Nanobody substitutions against a nucleoside deaminase

The target is a nucleoside deaminase from Chloroflexota, possibly a single domain of the protein.

Target sequence: MTVEHDRFMRLALDEARLAEREGNAPVGCVIVRDGQVIARGHNLVYTTFDVTAHGETVALRNAGKAVGTVEFPGATLYTTFEPCSMCLSAMILARIGTLVLGGKNRPGGGRYSVESFMELNGWKSRLTVVSGVLQEQGETIFND

Starting nanobody: EVQLVESGGGLVQAGGSLRLSCVASGITKPLYVMAWYRQPPGNERDWVATINVVGTKYADSVKGRFTVSRDNAKNTLYLQMNSLEPEDTATYYCWDIRRSIWGQGTLVTVSS

A model of the two together, with the target as the first chain:
């Protein structure tokens, strides 16, 4: 489990590095189902000037195109950094079963963490959250 | 810390040209996404031009007259301003969009 999570998070980190080279925010994402990557994505905000083009939302769009459906039950979404509320909501709509995240937001400033937003909306039974996977790498690329 | 410093402003007659520079210091990564804005006296800041890794974009009011360019080796952003008009009078600012850092500004005055 942890070794497999590390493997897929490394692929998400590869996507984050692509985002960085493009001048976008260095956040990458892969979506996995049945042990196979069904989609990848990374932040495209500054190359497309689309404020919603986060790594998670881009990966979900790509999954829809690849699979031909809008819901992905049993899929695990790997993201290199803690998602915002927009992306978390998109995962719920898409019926993603598990979120695996790397880096985490620093305390303070905002009132919403993934945990807080899940609690506020009563979503704990709908999405399993695994944190701390390659956390230092996710934080380093995001904050550097 | 990261700082942006504009220079090259001054007084110029209508029809003239100026080249503005924006030098970044304290950076460890390239200037990926940069913009020029201007603030006419007593007015809001207006977008002038943006450069990212894909290309450049310009406000309609400056298209064909202004050219933005970048020298990554010198960590410098440029704005070449030609065919200047009195309406171009403003304080010009560079902005690092991704880092959300503004320069101090450089004043351009275009006399009729």
């Amino acid at each position: 489990m942890t070794v497999e999570h590390d493997r897929f998070m490394r692929l998400a980190l590869d996507e984050a590095r692509l985002a960085e080279r493009e001048g976008n925010a260095p956040v990458g994402c892969v979506i996995v189902r049945d042990g196979q990557v069904i989609a990848r994505g990374h932040n495209l905000v500054y190359t497309t000037f689309d404020v919603t083009a986060h790594g998670e939302t881009v990966a979900l769009r790509n999954a829809g195109k690849a699979v031909g459906t809008v819901e992905f039950p049993g899929a695990t979404l790997y993201t290199t950094f803690e998602p915002c509320s927009m992306c978390l909501s998109a995962m719920i709509l898409a019926r993603i079963g598990t979120l695996v995240l790397g880096g985490k937001n620093r305390p303070g400033g905002g009132r919403y963490s993934v945990e807080s937003f899940m609690e506020l909306n009563g979503w704990k039974s709908r999405l399993t959250v695994v944190s701390g996977v390659l956390q230092e790498q996710g934080e380093t690329i995001f904050n550097d | 810390e990261v700082q942006l410093v504009e220079s090259g402003g001054g007084l110029v007659q209508a029809g003239g040209s100026l080249r503005l520079s924006c030098v970044a210091s304290g950076i460890t990564k390239p200037l990926y996404v940069m913009a020029w804005y201007r603030q006419p006296p007593g007015n809001e800041r207006d977008w002038v031009a943006t450069i990212n890794v894909v290309g450049t974009k310009y406000a309609d009011s400056v298209k064909g007259r202004f050219t933005v360019s970048r020298d990554n080796a010198k960590n410098t952003l440029y704005l070449q301003m030609n065919s200047l008009e009195p309406e171009d009078t403003a304080t010009y600012y560079c902005w690092d969009i991704r880092r959300s850092i503004w320069g101090q500004g450089t004043l351009v005055t275009v006399s009729s």

The site combines helix and loop residues from three stretches of the target: E20 to P26, Y46 to F49, and T140 to D144. Numbering is sequential along each chain, not an antibody scheme. All structures and outcomes here are computed, and none is backed by experiment. Each mutant is compared with the working design, initially the starting nanobody.

1. Q: What does G55->Q + R98->H, in CDR2 and CDR3, do?
A: The mutant ranks lower and is set aside. Binder G55 has no lasting contact, while R98 forms a salt bridge with target E20, hydrogen-bonds to the N24 backbone and lies against Y46. The mutant cannot be placed reliably, and neither substitution can be blamed individually.

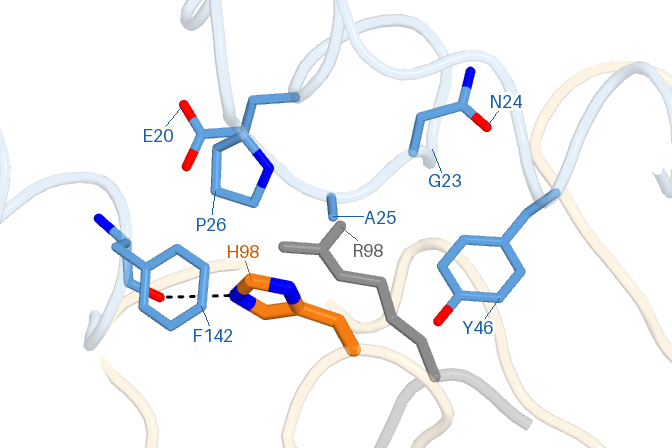
R98->H near target E20, N24 and Y46, with the old side chain gray, the new one orange and target residues blue. Each close-up shows one of several predicted models, with close polar atoms joined by dashes; the text counts only contacts that most of the models share.

2. Q: How does V33->I + V53->A, in CDR1 and CDR2, fare?
A: Predicted binding is much stronger, and this becomes the working design. Binder V33 touches target Y46, whereas the longer isoleucine reaches F49 as well. V53 rests against target E22, while alanine only grazes E22, G23 and T47. Binder K29 gains contacts with target T140, I141 and N143, although I97 leaves Y46 and R98 loses its E20 salt bridge. Better coverage of the aromatic pair may help, but the substitutions arrive together.

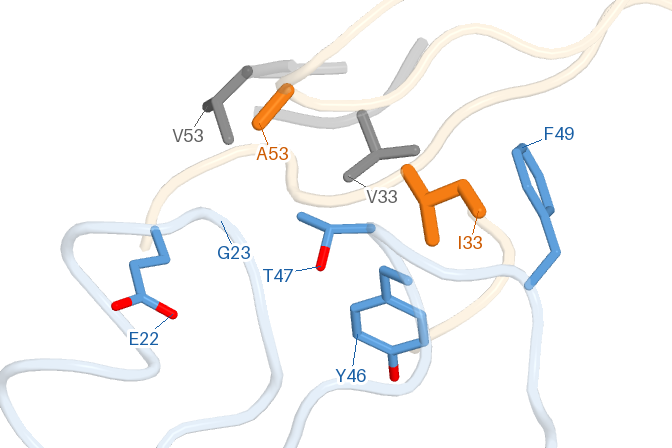
V33->I + V53->A with target E22, G23, Y46, T47 and F49.

3. Q: What follows from K29->R in CDR1?
A: It is computed to be highly unfavorable. The lysine pairs with target E20, hydrogen-bonds to the T140 and I141 backbone, touches N143 and binds D144 through its own backbone. Arginine keeps the charge but yields no dependable pose, suggesting that its broad, flat tip fits this niche poorly.

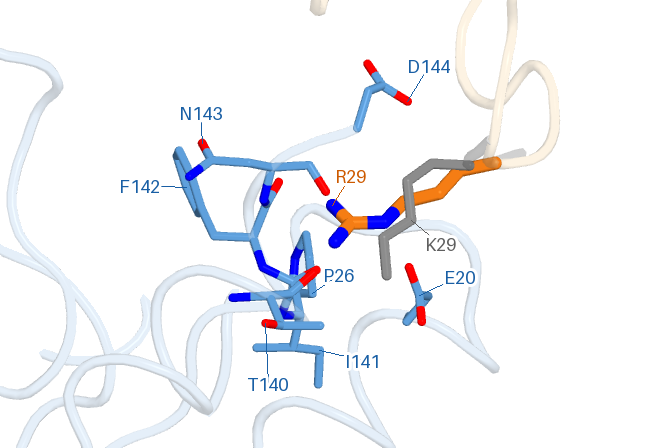
K29->R laid onto the earlier pose, near target E20 and T140 to D144.

4. Q: What about T28->S + V54->I, in CDR1 and CDR2?
A: This mutant ranks far lower. Binder T28 leans on target D144, and V54 on target T47. One side chain loses a methyl group and the other gains one, but with the resulting placement uncertain, the contacts cannot show which matters.

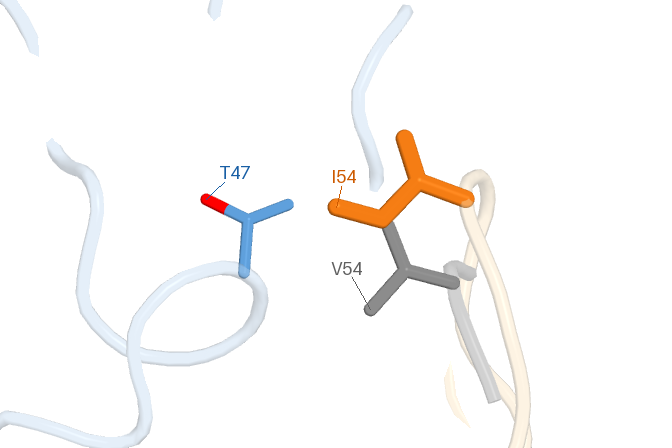
V54->I beside target T47.

5. Q: What is the effect of P30->L + R98->L, in CDR1 and CDR3?
A: The pair is predicted to impair binding severely. Binder P30 brushes target E20, while R98 now lies against Y46 and hydrogen-bonds to the F142 backbone. Leucine offers neither proline's rigidity nor a side-chain hydrogen bond. Either loss could explain why no convincing complex emerges.

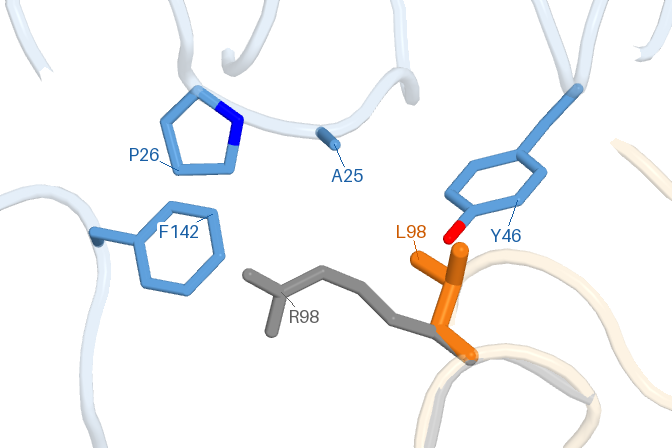
R98->L laid onto the earlier pose, near target A25, P26, Y46 and F142.

6. Q: How does T50->S in CDR2 compare?
A: Predicted binding is much weaker, and the pose becomes uncertain. Binder T50 sits against the ring of target F49. Serine keeps the hydroxyl but lacks the methyl group, which probably supplies a useful nonpolar contact or supports neighboring binder residues.

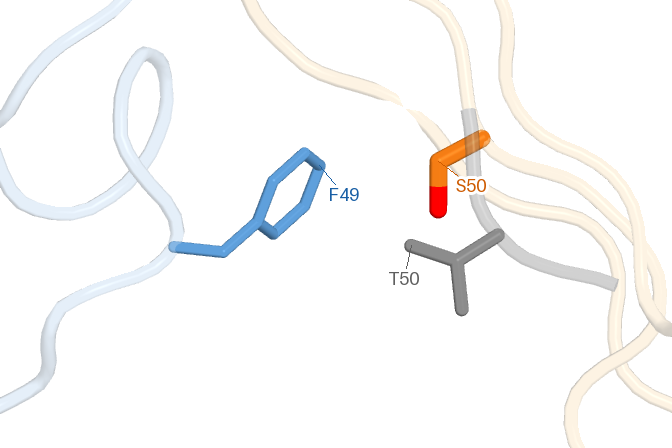
T50->S beside target F49.

7. Q: What happens with Y32->S + R99->W, in CDR1 and CDR3?
A: The combination is computed to be strongly unfavorable. Binder Y32 hydrogen-bonds to target E20 and covers G23, N24 and Y46, while R99 forms a salt bridge with D144. The mutant gives up both that ring and that charge, and has no reliable pose. Their separate costs are unknown.

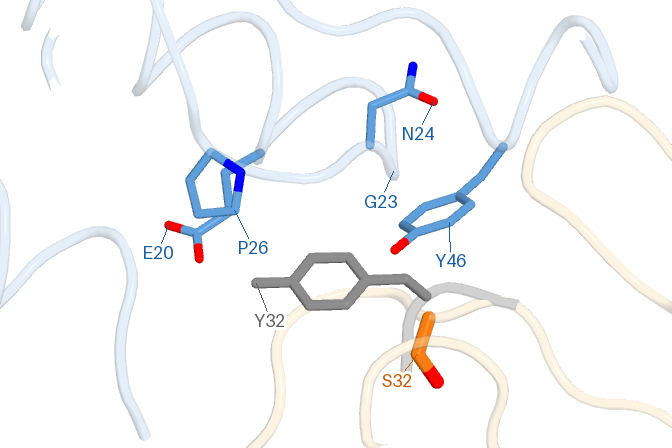
Y32->S laid onto the earlier pose, near target E20, G23, N24 and Y46.

8. Q: Where does I33->M in CDR1 rank?
A: It ranks far lower, with no trustworthy placement. The isoleucine contacts both target Y46 and F49. Methionine is also hydrophobic, but it is unbranched and flexible, so shape appears to matter here beyond greasiness alone.

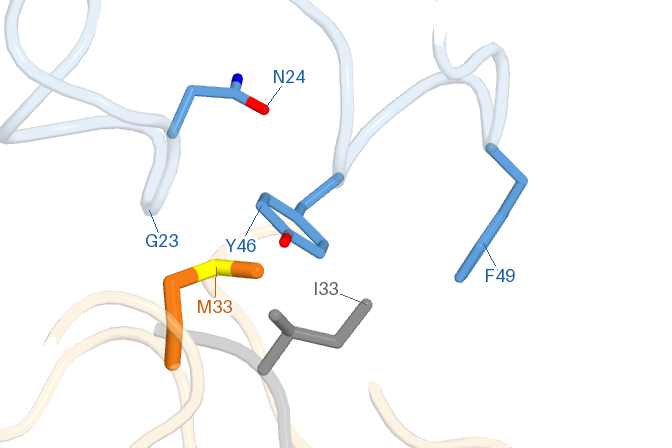
I33->M beside target Y46 and F49.

9. Q: What does N52->T in CDR2 do?
A: It is predicted to impair binding greatly. Binder N52 hydrogen-bonds to the backbone of target Y46 and touches F49. The shorter, branched threonine may be unable to reach that backbone, though the model is too uncertain to show this.

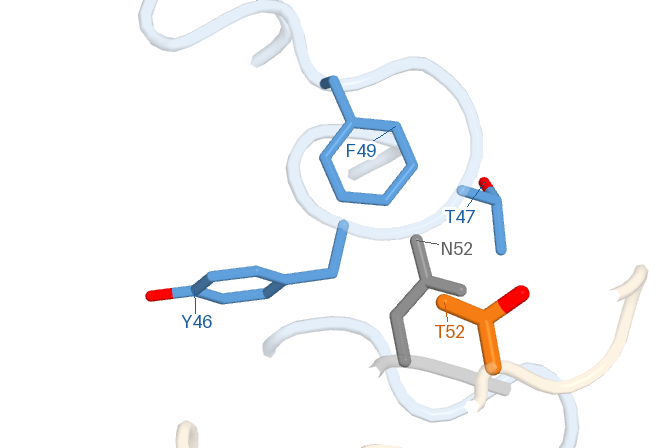
N52->T near target Y46, T47 and F49.

10. Q: How does Y32->V in CDR1 turn out?
A: Predicted binding is far weaker, and no credible pose remains. Valine has no hydroxyl for target E20 and is probably too short to span G23, N24 and Y46 as tyrosine does. Unlike mutant 7, this one isolates the cost of replacing binder Y32.

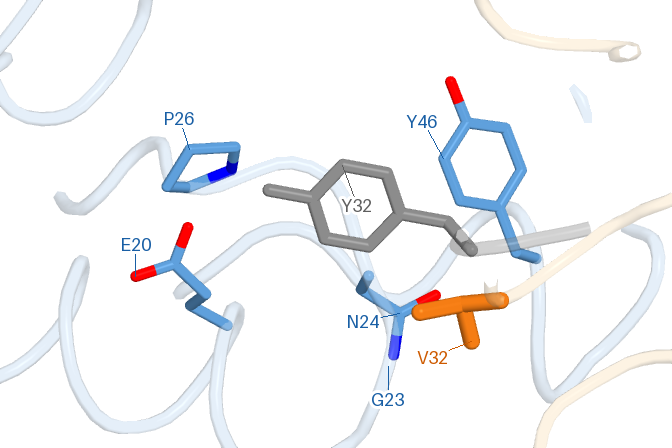
Y32->V laid onto the earlier pose, near target E20, G23, N24 and Y46.

11. Q: And T50->K in CDR2?
A: This is computed to be very unfavorable. A long, charged side chain replaces the compact threonine against target F49, and the binder no longer docks convincingly. Together with the serine result, this suggests a snug space suited to threonine.

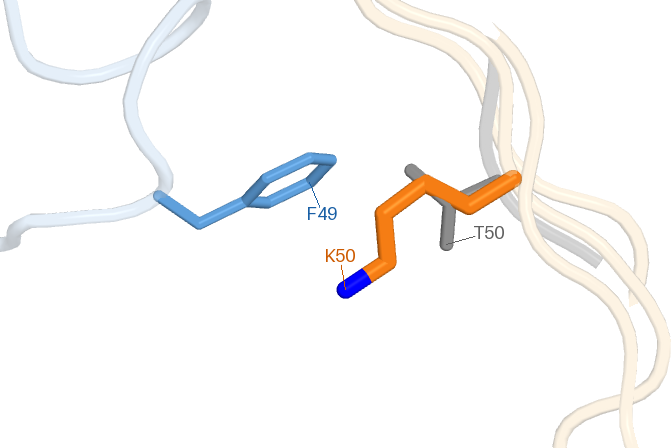
T50->K laid onto the earlier pose, beside target F49.

12. Q: What comes of I33->V in CDR1, restoring the starting residue?
A: The mutant ranks far lower. Valine touches target G23 and Y46 but misses F49. Binder I97 regains Y46, R98 regains its E20 salt bridge and K29 forms one with D144. However, K29 loses its packing against I141 and N143 and its backbone hydrogen bond to D144. Since A53 is still present, this isolates the value of isoleucine, and the added salt bridges evidently do not compensate.

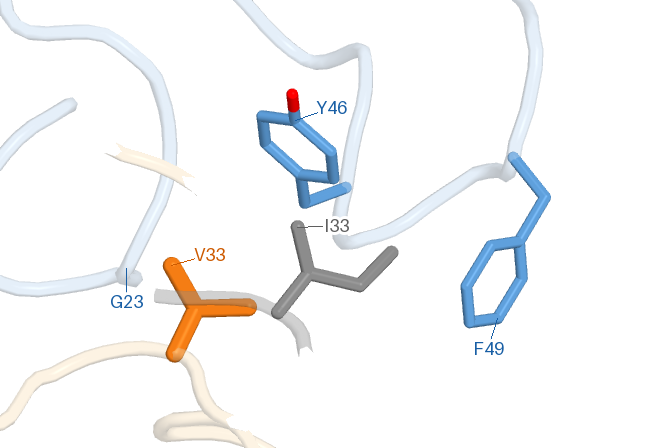
I33->V near target G23, Y46 and F49.

13. Q: What is the result of S100->R in CDR3?
A: It is predicted to improve binding and joins the working design. Neither serine nor arginine keeps up any contact with the target, so contacts do not explain the gain. Added positive charge might suit a site containing target E20 and D144, but that is conjecture.

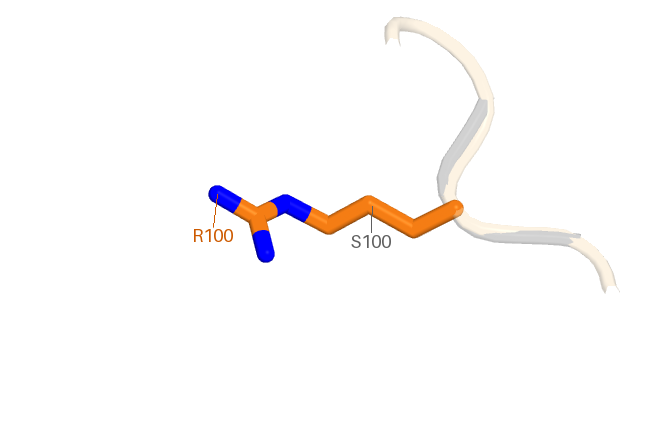
S100->R, with no target residue close enough to be drawn.

14. Q: How does K29->R in CDR1 fare with R100 present?
A: Predicted binding is again much weaker. Arginine forms salt bridges with target E20 and D144 and hydrogen-bonds to the I141 backbone, but lacks lysine's contacts with T140 and N143. Binder Y32 loses target N24 and Y46, and I33 loses F49, even as I97 gains Y46 and R98 pairs with E20. The bulkier tip seems to unseat the rest of CDR1.

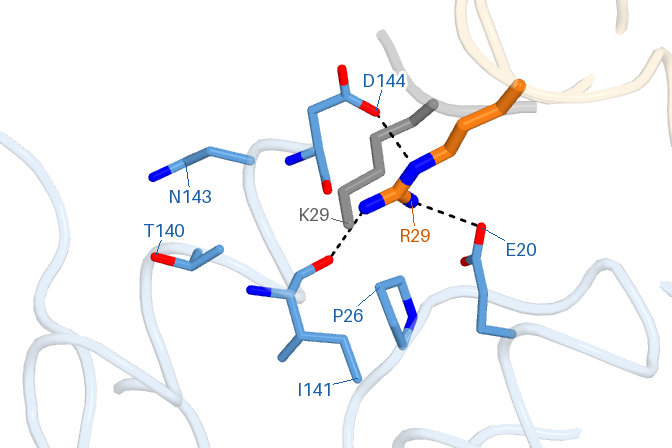
K29->R near target E20, T140, I141, N143 and D144.

15. Q: What about I33->V + R98->Y, in CDR1 and CDR3?
A: The pair ranks far lower. Valine again misses target F49. The new tyrosine lies against target A25 and Y46 without arginine's hydrogen bond to F142, and binder Y32 loses Y46. Because I33->V is costly by itself, tyrosine's own effect is unresolved.

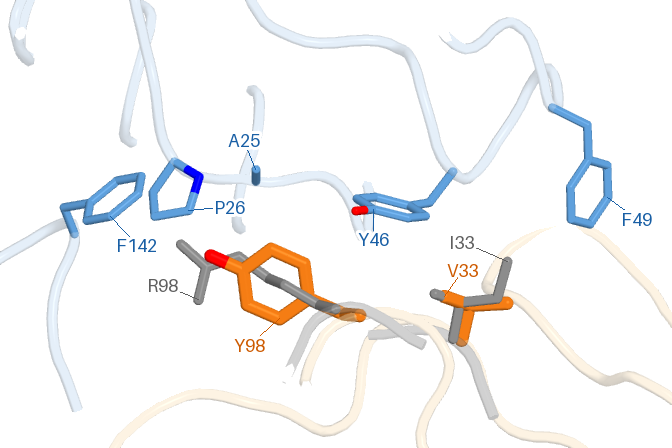
I33->V + R98->Y near target A25, Y46, F49 and F142.

16. Q: What does R98->H in CDR3 do alone?
A: It is computed to be favorable and enters the working design. Histidine gives up the hydrogen bond to the target F142 backbone and makes one to Y46, while still resting against that residue. Binder T28 gains a backbone hydrogen bond to target D144 and Y32 reaches P26, though K29 loses its packing against I141. The compact polar ring may let CDR1 settle better. Mutant 1 also carried histidine, but with G55->Q and a different background.

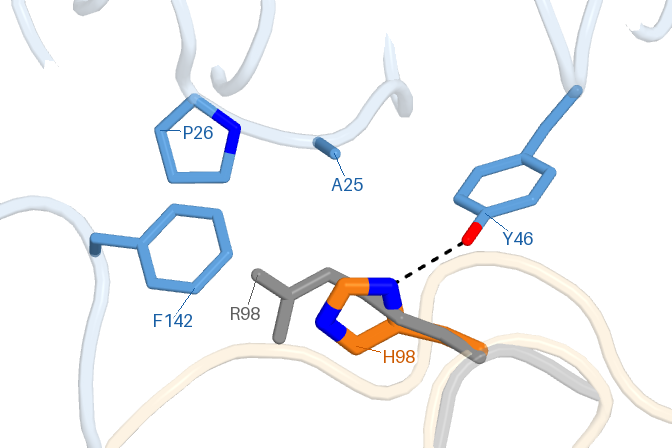
R98->H near target A25, P26, Y46 and F142.

17. Q: How does Y32->F in CDR1 compare?
A: It is predicted to impair binding sharply. Phenylalanine still touches target E20 and G23, but the hydrogen bond to E20 disappears, along with contacts to N24, P26 and Y46. Binder T28 also loses its backbone hydrogen bond to D144. Only a hydroxyl is removed, so that group probably holds the ring in position.

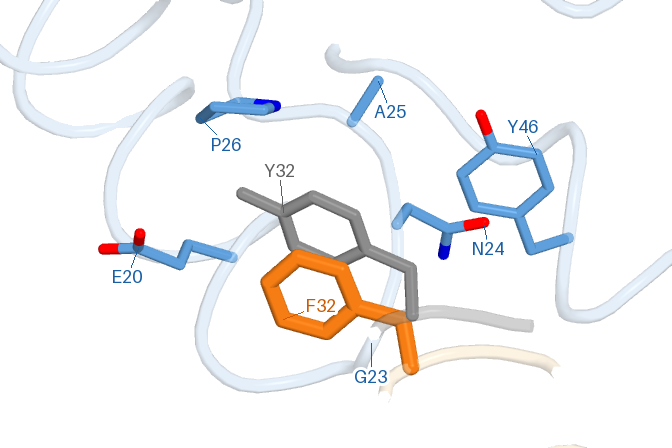
Y32->F near target E20, G23, N24, P26 and Y46.

18. Q: What follows from T28->S + P30->I, both in CDR1?
A: Predicted binding is weaker. Serine still touches target D144, but isoleucine only skims E20, where proline sits firmly. Binder positions 28 and 29 both lose their backbone hydrogen bonds to D144. The loop may be looser, though neither substitution is tested alone.

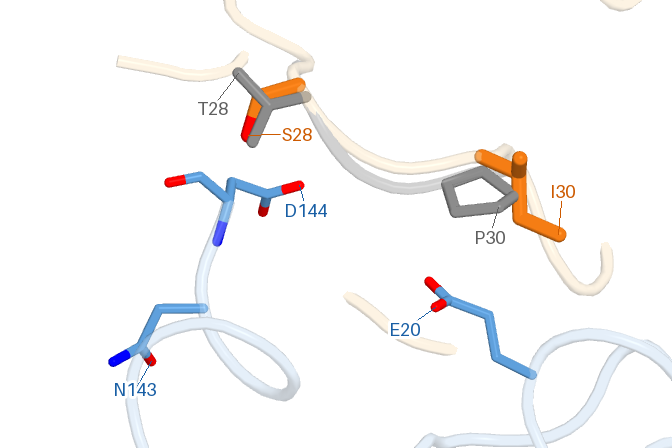
T28->S + P30->I near target E20, N143 and D144.

The best design overall is mutant 16, carrying V33->I + V53->A + R98->H + S100->R. It ranks far higher than the starting nanobody, and its interface is predicted with confidence.

Final nanobody: EVQLVESGGGLVQAGGSLRLSCVASGITKPLYIMAWYRQPPGNERDWVATINAVGTKYADSVKGRFTVSRDNAKNTLYLQMNSLEPEDTATYYCWDIHRRIWGQGTLVTVSS

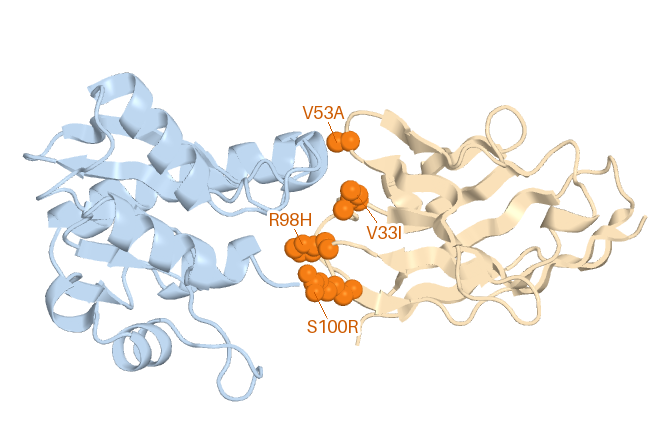
The whole final complex, with the target pale blue, the binder pale orange and side chains that differ from the start as orange spheres.

The predictions favor a closely fitted CDR1. Binder position 29 calls for lysine, linking target E20 to the chain's end around I141 to D144. Position 32 calls for tyrosine, with its hydroxyl on target E20 and its ring across G23, N24, P26 and Y46. Position 33 calls for isoleucine, spanning target Y46 and F49. Around that aromatic pair, the models prefer compact threonine at binder position 50 and hydrogen-bonding asparagine at 52 and histidine at 98. Arginine at 100 is favored without direct contact. Binder T28, P30, V54, K57 and R99 also meet the target, but their individual worth is untested, as is that of A53.

The predictions argue against arginine at 29, valine or phenylalanine at 32, valine or methionine at 33, serine or lysine at 50, and threonine at 52. They also warn against trading close fit for extra salt bridges.